# Editing a minibinder against a peptidase domain protein

The binder covered a mixed surface on a peptidase S24/S26A/S26B/S26C domain-containing protein: strands bearing aromatic side chains, neighbouring helices and long loops. The 66-residue minibinder met it with four strands and two helices.

Target sequence: MKLDNFTFSELVAARVAELGGKVSVIEKQHGLKPDAIRNVIRSPEGAGPTLTRAKEICEALELDFYIGAKRPPEPSMPRSSHEKVQLLSDFAFVERFDVSLSAGPGANGDNARKLSPVSFRRDWLSEKGLLPDKCVVCSVGGNSMEPLLFEGDLVLLDRRQADLRDGQIYGVVDIEGDTRIKRIELIENGLLLRSENPDCPTELRQGEDANRVRIIGSLAWSGHSHDARKQKPRPAKHSRPMFKHNWI

Starting binder: MQFERYESDEATLNVVGGRDGLFLINYTRDGETKLAIVNESDAEVIVQLFIDNDLDELDEYIAYFL

Co-folded model of the target and the binder:
């Protein structure tokens, strides 16, 4: 955060709102000049208070005022165990399996190892009509679903049985036992397994071969997984929060 | 729903947030999973520690919320 009079004015106004008292009462109780806090709030574009006045205002509002060597951020106050349990009820955990869904041979879906679950919000899952215990998370292998899905992405698959819908994306176990993610097109006597990448050929499964393709689930969501192993050490400062760009 | 996920050779981090300004941290290292509910600023600190691979410091930081 850049500290200047504008940002100081905003912080002071927010803190007064948080405390819920009248500004004039706070000023009087702490021996400040009349309107000392009010003038900061009203004049964000001005030169701002002196250093001494800024310190006095912060003390009155129970804000830290620190000038010194850069120090690591302090964590916020931890929540009680009771509050933590209540807040956790807003989240669901979906099983994740050590299965890489790819365009070709090499993935083994048989006896996949269970990994740590992936968290989602319950209200979001409900909005999508999804049941967390009927979903599974897998990762994408290869480039066959680019530009829609990239290697390393997570996919949330809805395992509930339903008739296949023409043109929808599914995780499948193919005829040689490999796990894949493909767009399925229904034809009179079989399935087309389509890649989103135009460089990857469409594959036909007919008759008995179509019956041997098993559906893991339908694609309900995908998320990018950042591989820190492939990143160079970053500068100490990231200038933008990543969270604002990934709203679902 | 805000969703971020990071992984390294040693650990994974899953961060889920919503419109209430609260984030669930789902952090797994060496098979042990730690869950914390934090505000956005604490979530940003945790993500940066993970990206920097400062996992010992991340373990110390997250302990305040366990």

All structures and binding effects described here were computed, not measured. Each trial edited one residue of the baseline, the best binder so far, which changed only where stated.

## 1. Ile37 to Lys

Ile37, on the binder's fourth strand, packed against the target's Leu87, Leu88 and Phe91. With lysine, the binder was predicted to bind far less readily. No reliable pose emerged, probably because this greasy patch offered little to compensate a buried charge.

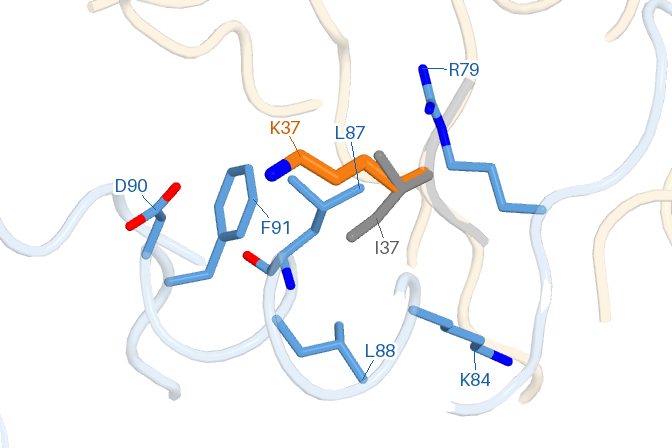
Ile37 (gray) to Lys (orange), laid onto the baseline's pose, with target residues including Leu87, Leu88 and Phe91 in blue. Throughout, dashed lines are the polar contacts of just the one model drawn; the discussion ignores those that don't recur across predictions.

## 2. Glu4 to Met

Glu4, on the first strand, touched the target's Phe243 and hydrogen-bonded to Asn246. Predicted affinity following the edit was about unchanged. Methionine exchanged that bond for packing on the target's Trp247, and binder Asn14 lost a hydrogen bond, so gains and losses may have cancelled.

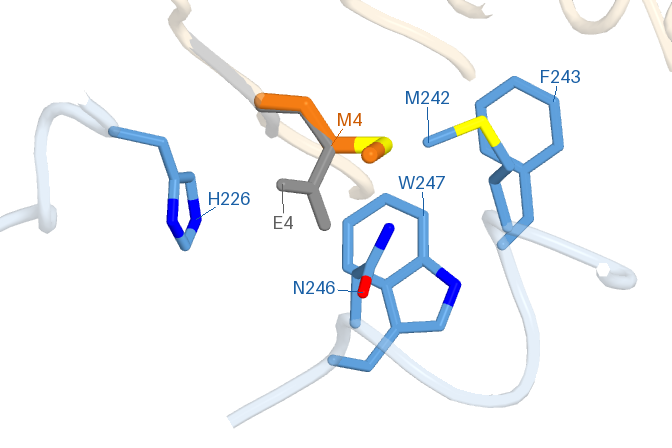
Glu4 to Met, near the target's Phe243, Asn246 and Trp247.

## 3. Phe3 to Tyr

The first strand's Phe3 nestled against the target's Val118, Phe120 and Trp221. Following the edit, the modelled complex showed impaired binding. Its pose was uncertain, but the added hydroxyl plausibly lacked room or a partner in this hydrophobic pocket.

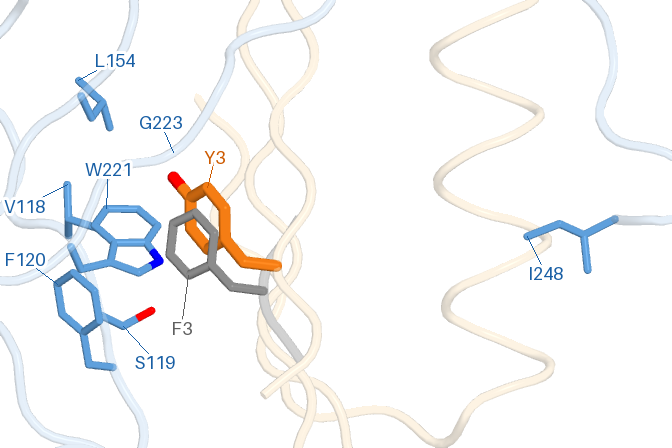
Phe3 to Tyr, among the target's Val118, Phe120 and Trp221.

## 4. Asn14 to Ile

Asn14, on the second strand, hydrogen-bonded to the backbone of the target's Ser119. Our model estimated that isoleucine greatly diminished binding. It gave no dependable pose. Isoleucine's side chain cannot hydrogen-bond, and may have left that backbone unsatisfied.

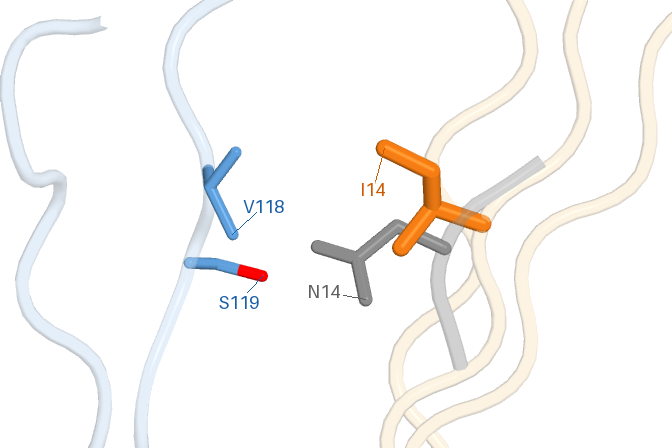
Asn14 to Ile, beside the target's Val118 and Ser119.

## 5. Arg5 to Lys

Arg5, on the first strand, touched the target's Leu154, hydrogen-bonded to Ser225 and paired backbones with His226, close to the like-charged Arg96. Against the baseline, lysine was predicted to be far worse. The binder could not be placed reliably. Lysine presumably kept the repulsion while giving up arginine's broad, flat packing surface.

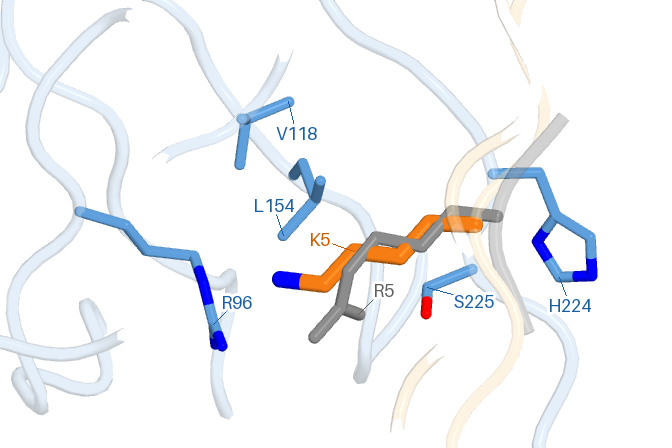
Arg5 to Lys, laid onto the baseline's pose near the target's Arg96, Leu154 and Ser225.

## 6. Ile51 to Glu

Ile51, in the first helix, only grazed the target's Gln231 and Arg234. Glutamate probably left the binder holding less tightly, according to the prediction. The pose became uncertain, and such faint original contacts did not explain the loss.

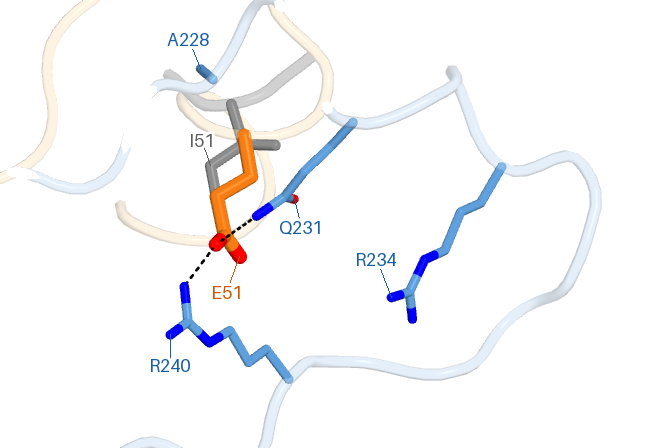
Ile51 to Glu, near the target's Gln231 and Arg234.

## 7. Leu24 to Gly

Leu24, on the third strand, rested on the target's Phe91 and Phe93. With glycine, the binder was expected to bind far less readily. No convincing pose was found. Removing the side chain likely left a cavity and loosened the strand.

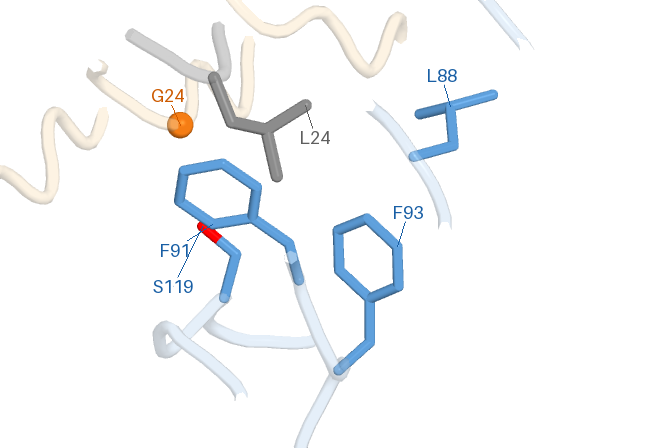
Leu24 to Gly, facing the target's Phe91 and Phe93.

## 8. Gln2 to Tyr

Gln2, at the start of the first strand, lay against the target's Trp247. Computed affinity following the edit turned out higher, and Tyr2 entered the baseline. Tyrosine made no consistent target contact here, although binder Asn14 gained a hydrogen bond to the target's Ser119. The benefit may have been indirect, as tyrosine suits strands well.

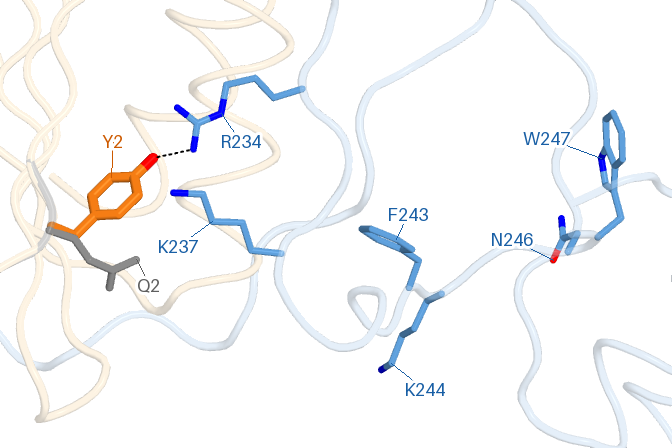
Gln2 to Tyr, near the target's Phe243, Asn246 and Trp247.

## 9. Phe65 to Gln

Phe65, in the second helix, packed on the target's Pro75. Following the edit, the complex showed poorer predicted binding. Glutamine hydrogen-bonded to the backbone of the target's Ser76, while binder Asn14 lost its bonds to Ser119. The new polar contacts apparently could not replace an aromatic ring against proline.

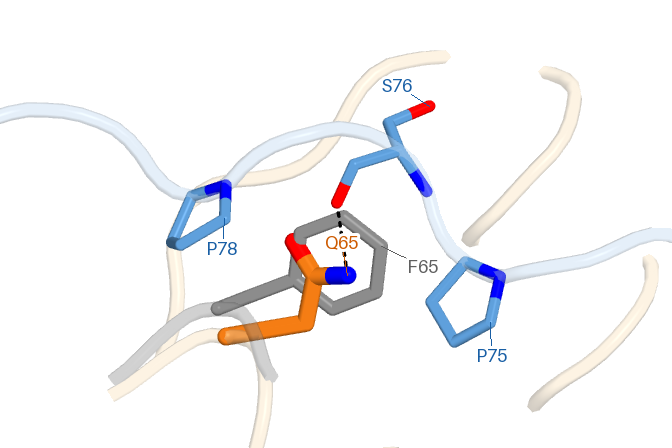
Phe65 to Gln, beside the target's Pro75 and Ser76.

## 10. Leu24 to Ala

Leu24 spanned the target's Phe91 and Phe93 from the third strand. Our model estimated that alanine diminished binding. It reached only Phe91, and binder Phe3 lost packing on the target's Val118 and Phe120. Alanine's smaller penalty than glycine's suggested that a methyl group preserved part of leucine's role.

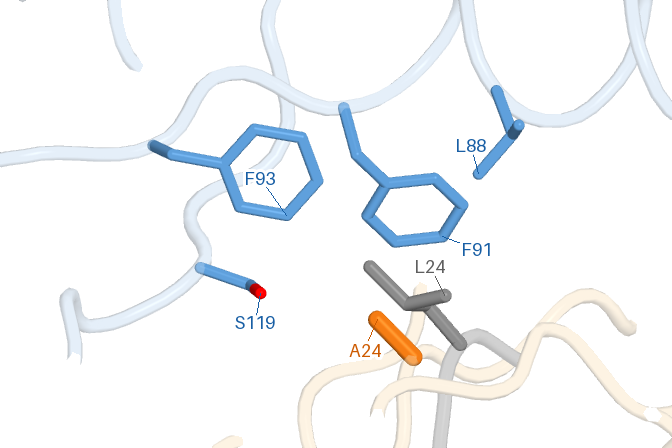
Leu24 to Ala, facing the target's Phe91 and Phe93.

## 11. Gly18 to Leu

Gly18, on the second strand, just brushed the target's Arg121. Compared with the baseline, leucine came out far worse in the prediction. There was no trustworthy pose, perhaps because the site had no space for a bulky side chain.

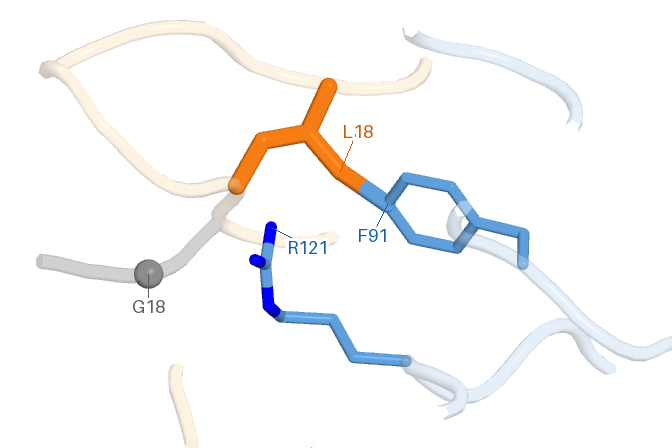
Gly18 to Leu, near the target's Phe91 and Arg121.

## 12. Val16 to Met

The second strand's Val16 sat against the target's Phe91, Ser119 and Phe120. Methionine likely left the binder far less tightly bound in the model. No clear pose formed, suggesting that the longer chain overfilled a snug site.

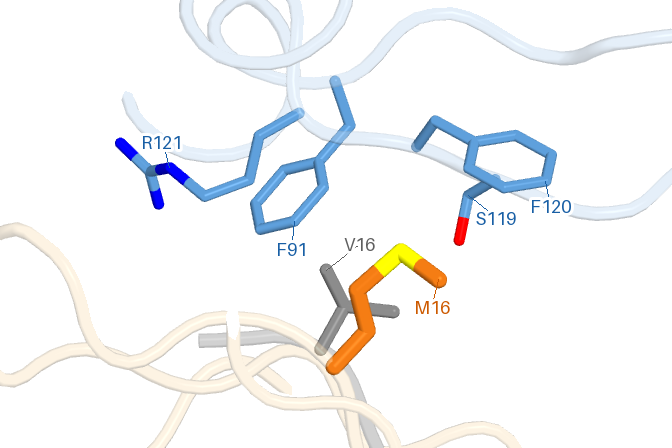
Val16 to Met, against the target's Phe91, Ser119 and Phe120.

## 13. Met1 to Leu

Met1, at the binder's N-terminus, touched the target's Phe120, Arg121 and Trp124. Carrying leucine, the binder was predicted to bind much less readily. Only the Trp124 contact survived, so methionine's unbranched reach probably mattered more than hydrophobicity alone.

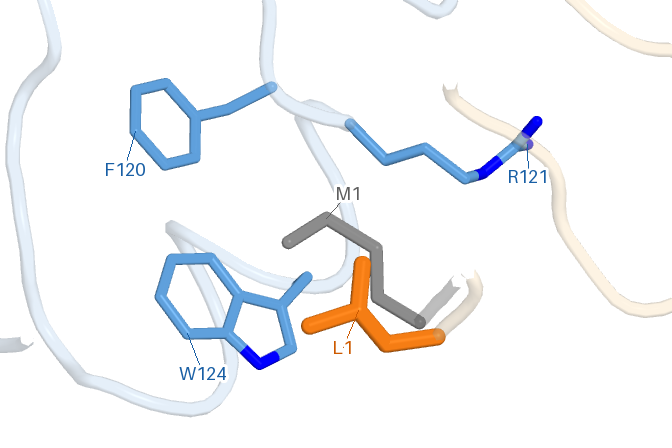
Met1 to Leu, near the target's Phe120, Arg121 and Trp124.

## 14. Glu7 to Asp

Glu7, on the first strand, formed a salt bridge with the target's Arg96, hydrogen-bonded to Ser225 and paired backbones with His226 and Ala228. Predicted affinity following the edit was higher, and Asp7 joined Tyr2 in the baseline. Aspartate gave up the salt bridge but kept the other bonds, while binder Tyr2 and Phe3 gained hydrogen bonds to the target's Asn246. The shorter side chain may have let the strand settle better.

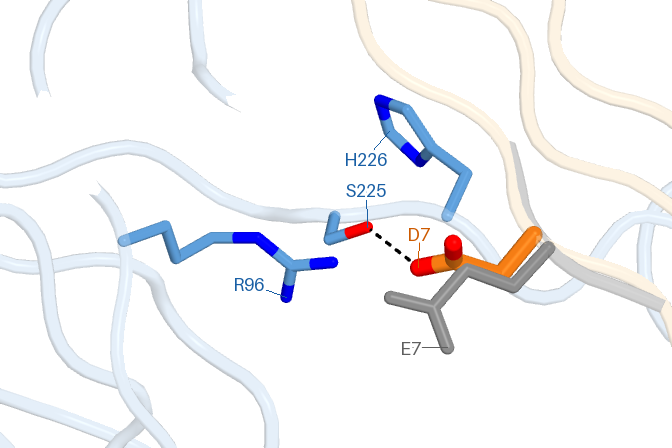
Glu7 to Asp, near the target's Arg96, Ser225 and His226.

## 15. Arg5 to Phe

Arg5 still lay against the target's Leu154 and Ser225, near the positive Arg96. Following the edit, the modelled complex showed greatly improved binding, and Phe5 was carried forward. The ring kept those contacts and the backbone pairing with the target's His226, and added packing on Arg96 and Val118. Taken with the lysine result, this suggested a site that favored a broad, flat, uncharged side chain.

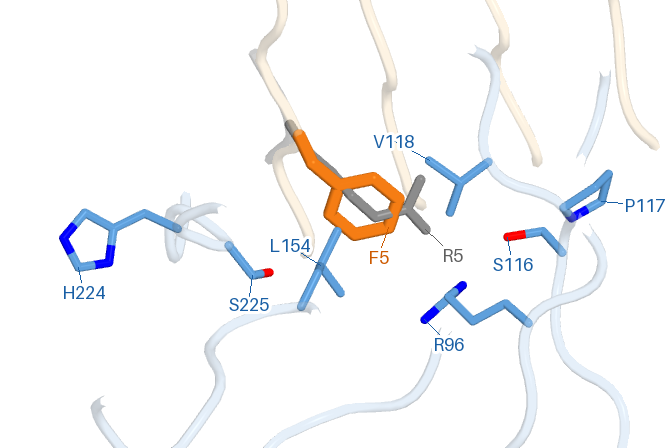
Arg5 to Phe, among the target's Arg96, Val118, Leu154 and Ser225.

## 16. Val16 to Leu

Val16 packed on the target's Phe91, Ser119 and Phe120. Our model estimated that leucine sharply diminished binding. It kept these contacts and also reached the target's Arg121, but binder Asn26 lost its hydrogen bond to Ser119. As with methionine, extra bulk probably disturbed a fit suited to compact valine.

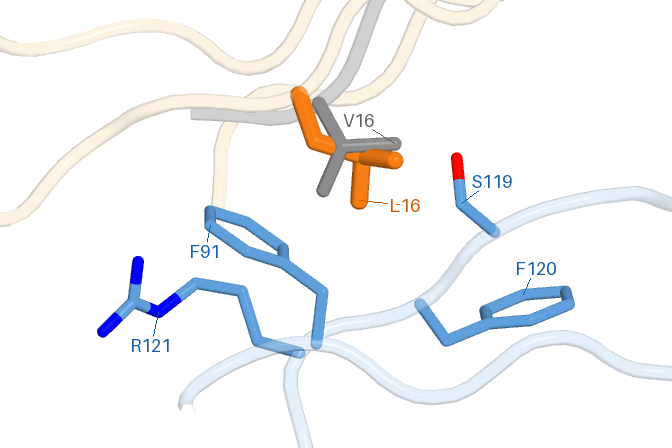
Val16 to Leu, against the target's Phe91, Ser119, Phe120 and Arg121.

## 17. Leu49 to Phe

Leu49, in the first helix, made only glancing contact with the target's Pro72. Against the baseline, phenylalanine was predicted to be about equivalent and was not kept. The ring found no lasting target contact, consistent with a peripheral position.

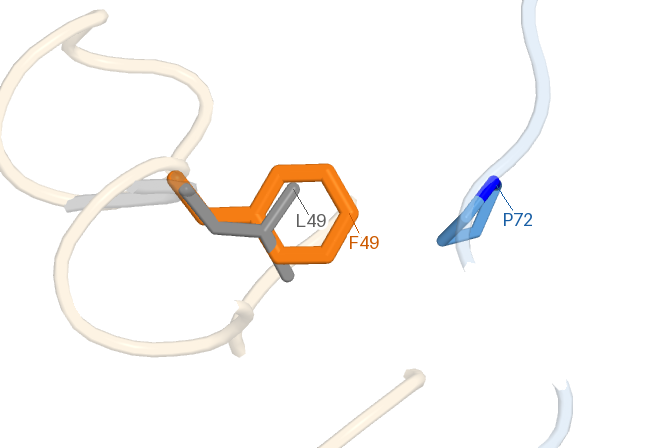
Leu49 to Phe, near the target's Pro72.

## What the target wants from a binder

The best design carried Gln2 to Tyr, Glu7 to Asp and Arg5 to Phe. It was predicted to bind far better than the start, with a confidently modelled interface in which Tyr2 now packed on the target's Phe243, Asn246 and Trp247.

Final binder: MYFEFYDSDEATLNVVGGRDGLFLINYTRDGETKLAIVNESDAEVIVQLFIDNDLDELDEYIAYFL

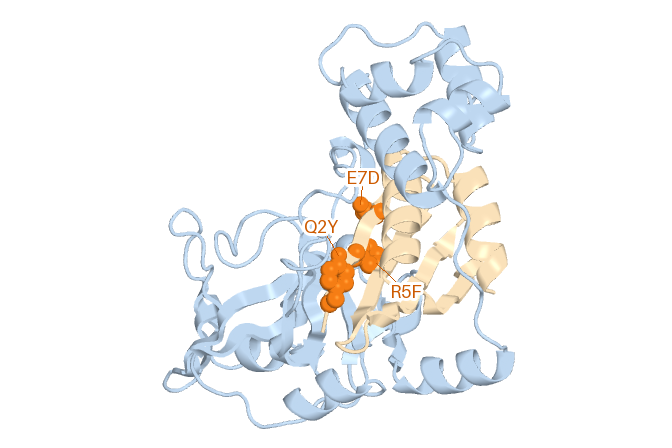
The final complex, with the target pale blue, the binder pale orange and side chains differing from the start as orange spheres.

The predictions favored closely fitted hydrophobic groups on the binder's strands: Phe3 and Phe5 around the target's Val118 and Leu154, and compact Val16, Leu24 and Ile37 around its Phe91. At the ends of the chain, they favored flexible Met1 against the target's Phe120 and Trp124, and aromatic Phe65 against its Pro75.

They also favored binder Asn14 hydrogen-bonding to the target's Ser119, tyrosine at position 2 and the shorter acid at position 7, on a strand that stayed paired with the target's His226 and Ala228. Binder positions 4 and 49 each tolerated the one replacement tried.

The changes they argued against were positive charge at binder positions 5 and 37, more bulk at 16 and 18, less bulk at 24, leucine at 1, isoleucine at 14, and added polarity at 3, 51 and 65.